# Shaping a minibinder against a NUDIX hydrolase

How can a small helical protein cover a surface where oily side chains lie among charged ones and exposed backbone? It must bury the nonpolar groups without stranding a charge or a hydrogen-bonding group away from water. Such a site, built mostly of strands and loops, occurs on a NUDIX hydrolase from Paenibacillus.

Target sequence: MKEPKWFYLNEMEQPERGIAFVIMVTQFQEKYVIVYNNKRKGWEFPGGTCEPGETPLNAAGRELYEETGAIRFNLEPFGIYKMNENLGMVYYASVDEFNSMSFELPNHEIGGLKLVDALPSGMSFGEMFYTFLDQWTAYPSKGTIQYDMDLTGALLKSKRCCKGETR

Starting binder, 79 residues: MKNIFKGKSDEEIEKLIDEVIEKLKEAKENGVDLSKPKNIKKLKGLDEAGLKLAFILAMIFDDASDEELKKLAKKFKNQ

Every structure and effect on binding described here comes from computation, not experiment. Each variant is built on, and compared with, the best design so far, called the template. Substitutions are always in the binder.

## Around the target's Met101 and Phe103

The first variant carries Glu48Tyr in helix 3, where the glutamate rests against the target's Met101. Following this substitution, the binder is predicted to bind more weakly, and the template stays. Tyrosine still touches Met101 but finds no new partner, while the binder's Lys36 loses its hydrogen bond to the backbone of the target's Gly111. The ring seems to add bulk without useful contact.

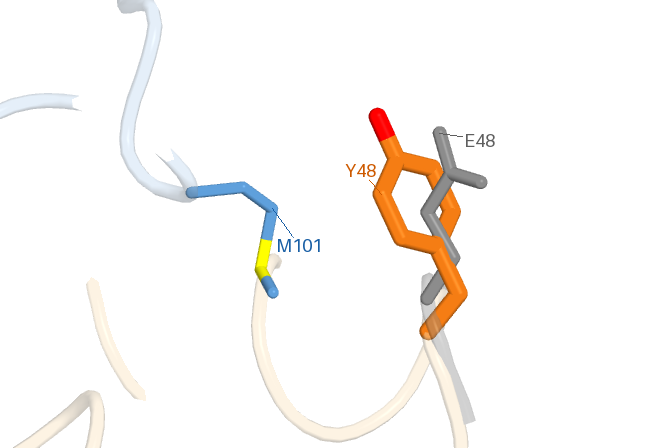
Glu48Tyr beside Met101, with the old side chain in gray, the new one in orange and target residues in blue. Here and below, any dashes link polar atoms that lie close in one sampled model; some don't hold up in repeat predictions, and the text doesn't count them.

The next variant pairs Lys2Tyr with Pro37Glu. Lys2, in a loop, grazes the target's Glu97, while Pro37, in helix 2, packs against the target's Phe103 and Leu105. Predicted binding falls sharply, and the pair is dropped. No reliable bound arrangement emerges, and this variant alone cannot show which substitution is responsible.

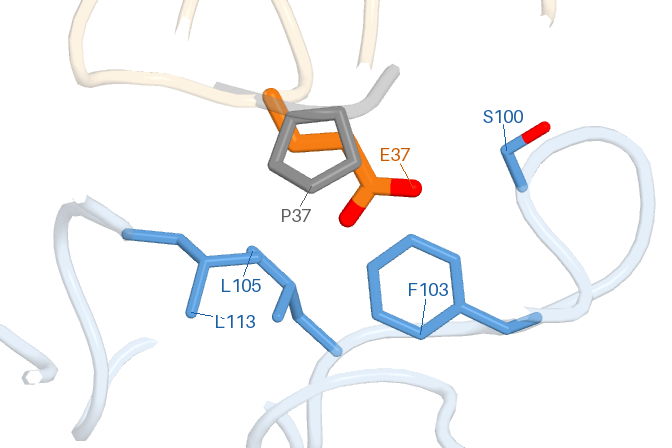
Pro37Glu near the target's Phe103, Leu105 and Leu113.

Pro37Glu is then made alone, again removing the ring that lies on Phe103 and Leu105. Under this substitution, computed binding is far worse, with no dependable pose, so proline stays. This change is therefore enough to account for the previous loss. A carboxylate is probably costly against these nonpolar side chains, and proline's rigidity may also help position the helix.

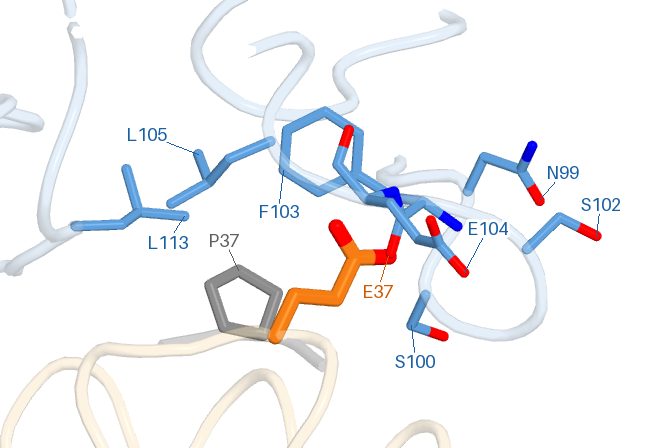
Pro37Glu overlaid on the earlier design's pose, near the target's Phe103, Glu104 and Leu105.

Phe55Val and Ile60Tyr alter helix 3 together. Phe55 sits among the target's Phe98, Ser100, Phe103 and Leu113, and Ile60 touches the target's Leu115. Compared with the template, this variant shows a large predicted loss of affinity and is set aside. Its placement on the target is uncertain. Valine may leave a gap among the aromatic rings, or tyrosine may crowd Leu115.

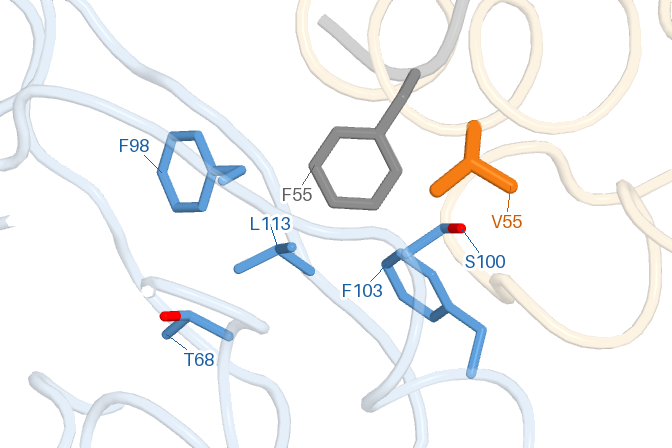
Phe55Val amid the target's Phe98, Ser100, Phe103 and Leu113.

## Along the target's Gly111 to Leu115 strand and beside it

Lys36Arg comes with Ile60Met. The loop lysine hydrogen-bonds to the backbone of the target's Gly111, and the isoleucine contacts the target's Leu115. The modelled outcome is a more stable complex, and this variant becomes the template. Arginine keeps the hydrogen bond and also lies against the target's Leu105, while methionine reaches the target's Lys31. Longer side chains plausibly offset two contacts lost elsewhere, binder Lys41 packing on target Glu104 and binder Phe55 on target Leu113, though neither substitution can claim the gain alone.

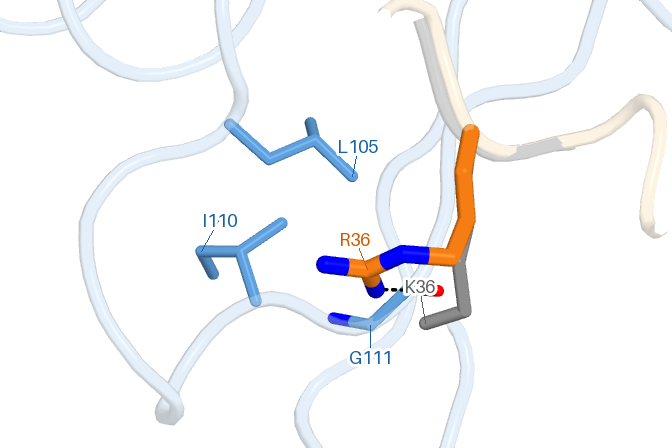
Lys36Arg beside the target's Leu105, Ile110 and Gly111.

Met59Asp replaces a helix 3 residue that packs against the target's Phe98, Leu113, Lys114 and Leu115 and forms a backbone hydrogen bond with Leu115. The substitution is predicted to make the binder far less potent at binding, so methionine is kept. No convincing complex forms in the model. Aspartate is short and charged, and would likely shed water here without filling the nonpolar space.

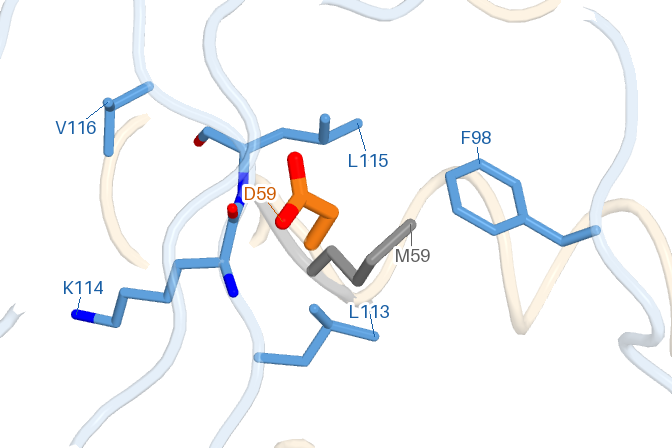
Met59Asp overlaid on the earlier design's pose, near the target's Phe98, Leu113, Lys114 and Leu115.

Leu72Phe lies in helix 4, where leucine touches only the target's Gln29. Following this substitution, the binder is expected to bind more strongly, and the template is updated. The ring keeps Gln29 and adds the target's Phe28, Lys31 and Leu115, although the binder's Ile56 loses contact with the target's Phe98. A broad, flat side chain apparently bridges the Phe28 region and the Leu115 strand.

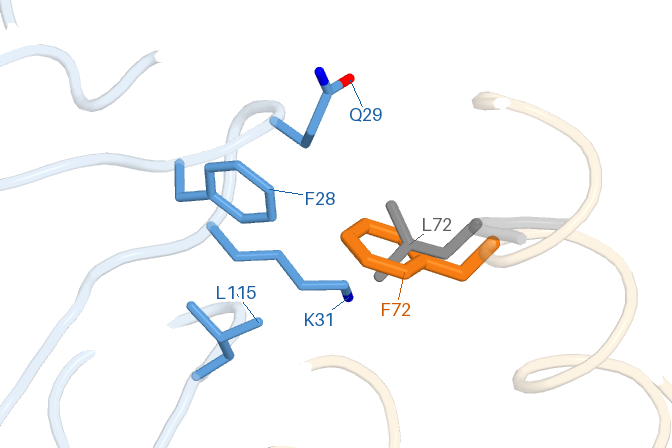
Leu72Phe among the target's Phe28, Gln29, Lys31 and Leu115.

Arg36Glu and Met59Val change the arginine that touches the target's Leu105 and Gly111 and the methionine that lies along the strand. Computed binding drops steeply, and neither is retained. With no trustworthy pose, the reasons are conjectural: glutamate cannot donate arginine's hydrogen bond, and valine is shorter than methionine and less suited to a helix.

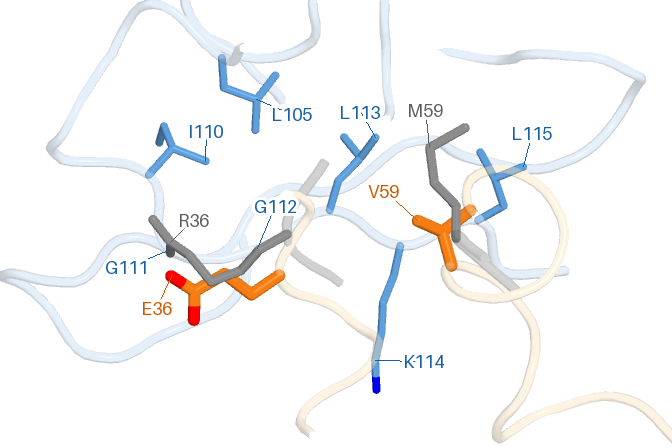
Met59Val and Arg36Glu along the target's Leu105, Gly111, Leu113 and Leu115.

Met59Arg is combined with Phe72Ile, replacing two residues that both contact the target's Leu115. Under these substitutions, predicted binding is much worse, and the template stands. The model cannot place this binder with confidence. Arginine would bring positive charge into nonpolar surroundings near the target's Lys114, but losing the ring could matter as much.

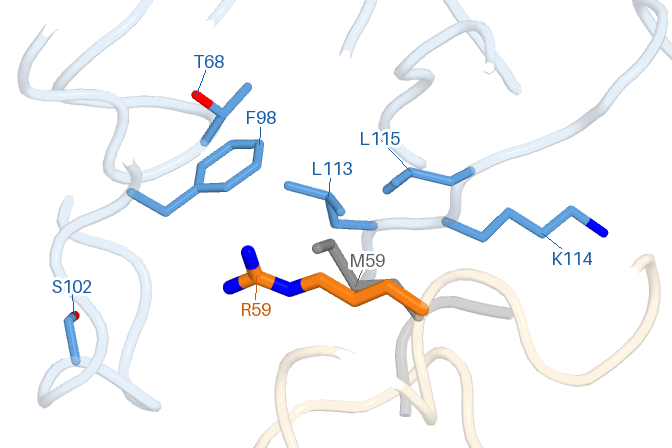
Met59Arg near the target's Phe98, Leu113, Lys114 and Leu115.

## Helix 4 and the target's Phe28 to Lys31

Lys75Val replaces a lysine that only brushes the target's Gln29 and Glu30. Compared with the template, the variant shows essentially no change in predicted affinity and is not adopted. Valine barely reaches Gln29, suggesting that this position lies at the rim of the interface.

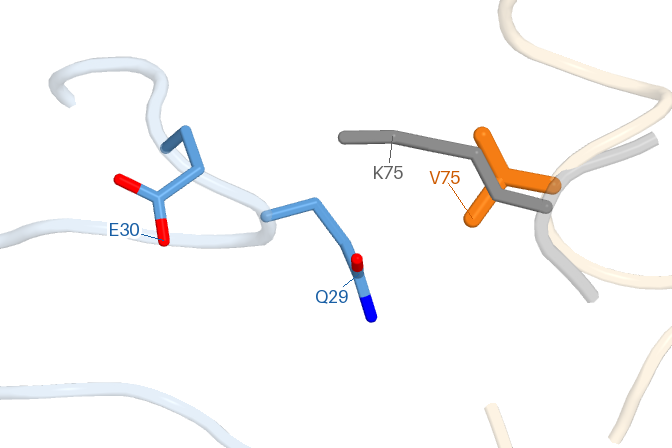
Lys75Val near the target's Gln29 and Glu30.

Phe72Ile by itself removes the ring that spans the target's Phe28, Gln29, Lys31 and Leu115. The computed outcome is a greatly destabilized complex, so phenylalanine stays. Isoleucine merely grazes Gln29, and the binder's Arg36 and Phe76 lose contact with the target's Leu105 and Gln29, respectively. New salt bridges, binder Asp62 to target Lys114 and binder Glu68 to target Lys31, apparently cannot replace this packing, and Glu68 also nears the like-charged target Asp117. The preceding loss with Met59Arg therefore cannot be pinned on arginine.

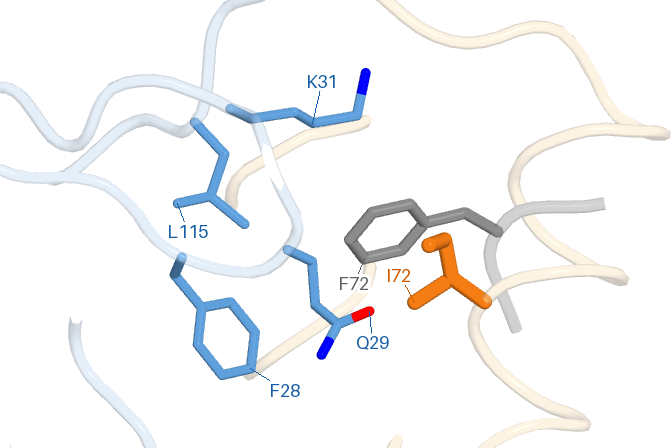
Phe72Ile among the target's Phe28, Gln29, Lys31 and Leu115.

Lys75Gln returns to the lysine lying loosely by the target's Gln29 and Glu30. It is expected to leave the binder about equally potent at binding, and lysine remains. Glutamine packs against Gln29, and the binder's Ile56 regains the target's Phe98, yet these added contacts bring no clear benefit.

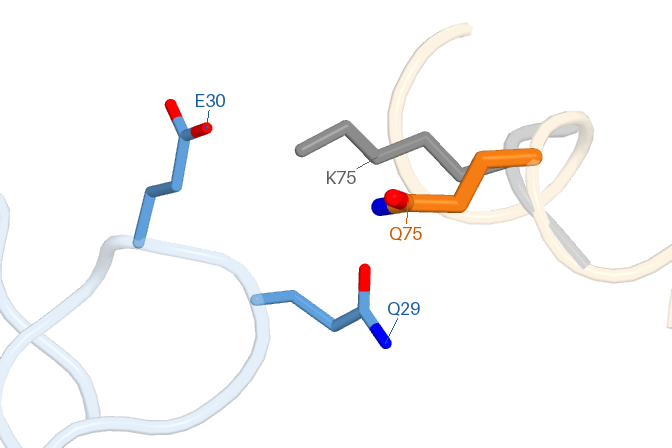
Lys75Gln near the target's Gln29 and Glu30.

Ala58Ser and Phe76Leu come together. Ala58, in helix 3, has no persistent target contact, while Phe76 packs against the target's Phe28 and Gln29. Following these substitutions, the binder is predicted to bind more strongly, and both enter the template. Serine likewise makes no lasting contact, and leucine keeps the same partners. Elsewhere, the binder's Lys41, Lys52 and Met60 gain the target's Met101, Ser100 and Leu115, respectively, while its Ser35 and Arg36 lose hydrogen bonds to the backbone of target Leu113 and Gly111. The binder may settle differently, but the credit cannot be divided.

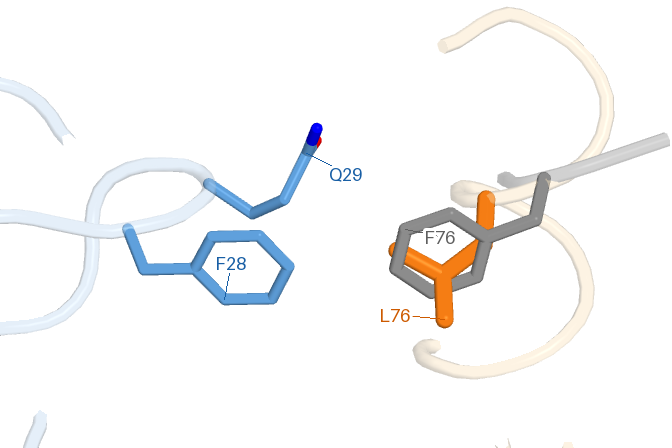
Phe76Leu against the target's Phe28 and Gln29.

## Helix 3 and its flanking contacts

Leu51Tyr and Leu76Lys replace leucines that rest on the target's Met101 and on its Phe28 and Gln29, respectively. Modelled binding goes down markedly, and both leucines stay. Tyrosine only skims the target's Ser100 and Met101, and lysine makes no stable contact. The binder's Arg36 leaves the target's Leu105, and its Pro37 moves from Phe103 and Leu105 to Leu113. Despite a restored Ser35 hydrogen bond, the binder seems poorly seated once both nonpolar contacts weaken.

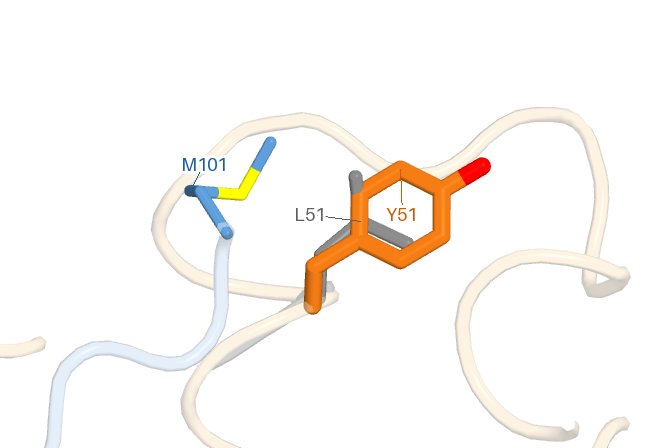
Leu51Tyr beside the target's Met101.

Met59Leu and Phe72Val alter the methionine between the target's Phe98 and the Leu115 strand, and the ring beside the target's Phe28. Under this pair, predicted binding is worse, and the template is unchanged. Leucine keeps the strand contacts and backbone hydrogen bond but misses Phe98. Valine offers only a backbone hydrogen bond to the target's Gln29, and the binder's Leu76 loses Phe28 and Gln29. Reduced packing is the likely cause, although the contacts do not explain why the loss is milder than with Phe72Ile.

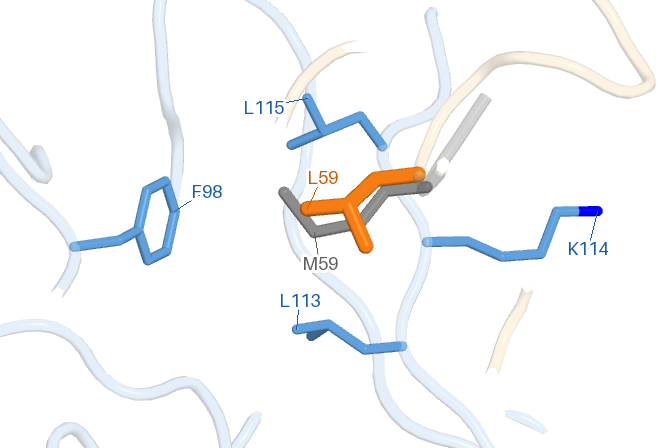
Met59Leu near the target's Phe98, Leu113, Lys114 and Leu115.

Lys2Leu is paired with Lys52Arg. Lys2 lightly touches the target's Arg72 and Glu97, and Lys52 packs against the target's Ser100 and Met101. Relative to the template, computed affinity is about the same, so neither is carried forward. Leucine finds the target's Phe28, while arginine keeps Met101 but loses Ser100. The effects may be small or may cancel.

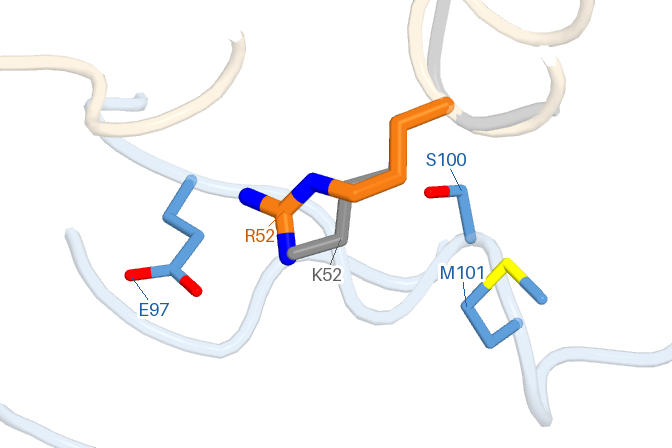
Lys52Arg near the target's Glu97, Ser100 and Met101.

Arg36Lys accompanies Phe55Ile. The arginine lies on the target's Leu105, and the phenylalanine contacts the target's Phe98, Ser100 and Phe103. The predicted outcome is a far less stable complex, and the template is kept. Lysine scarcely touches the target's Gly111, isoleucine retains only Ser100, and the binder's Lys41 and Lys52 lose the target's Met101. Because the starting design docks with Lys36, the missing ring is the likelier cause, though it is not isolated.

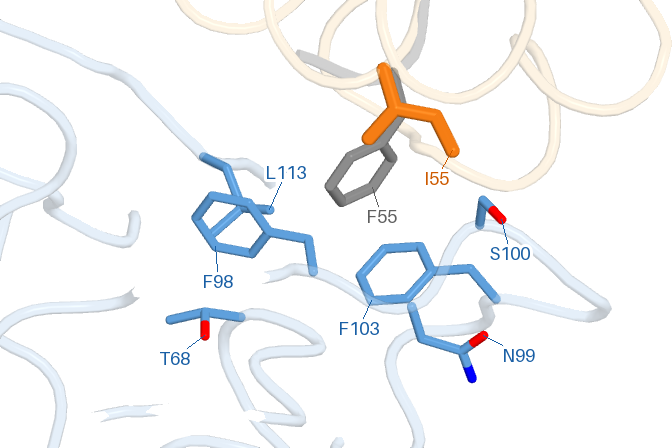
Phe55Ile amid the target's Phe98, Ser100 and Phe103.

## What this target wants from a binder

The best design carries Lys36Arg, Ala58Ser, Ile60Met, Leu72Phe and Phe76Leu. Its interface is modelled with confidence, and it is predicted to bind far better than the starting design.

Final binder: MKNIFKGKSDEEIEKLIDEVIEKLKEAKENGVDLSRPKNIKKLKGLDEAGLKLAFILSMMFDDASDEELKKFAKKLKNQ

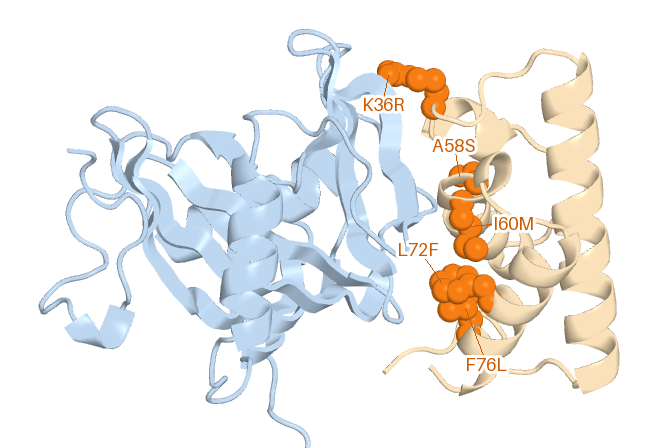
The final complex, with the target in pale blue, the binder in pale orange and side chains that differ from the start as orange spheres.

The predictions favor well-fitted nonpolar side chains across this site. Single substitutions support proline at binder position 37 against the target's Phe103 and Leu105, methionine at 59 between the target's Phe98 and Leu115, and phenylalanine at 72 spanning the target's Phe28 and Leu115. Paired substitutions suggest, less firmly, an aromatic ring at 55, leucines at 51 and 76, and long side chains such as Arg36 and Met60.

Charges suit the margins, where the binder's Lys41 and Asp63 form salt bridges with the target's Glu104 and Lys114, and position 75 tolerates varied chemistry. The predictions disfavor acidic residues at 37 or 59, tyrosine at 48, and small branched side chains in place of the rings at 55 and 72.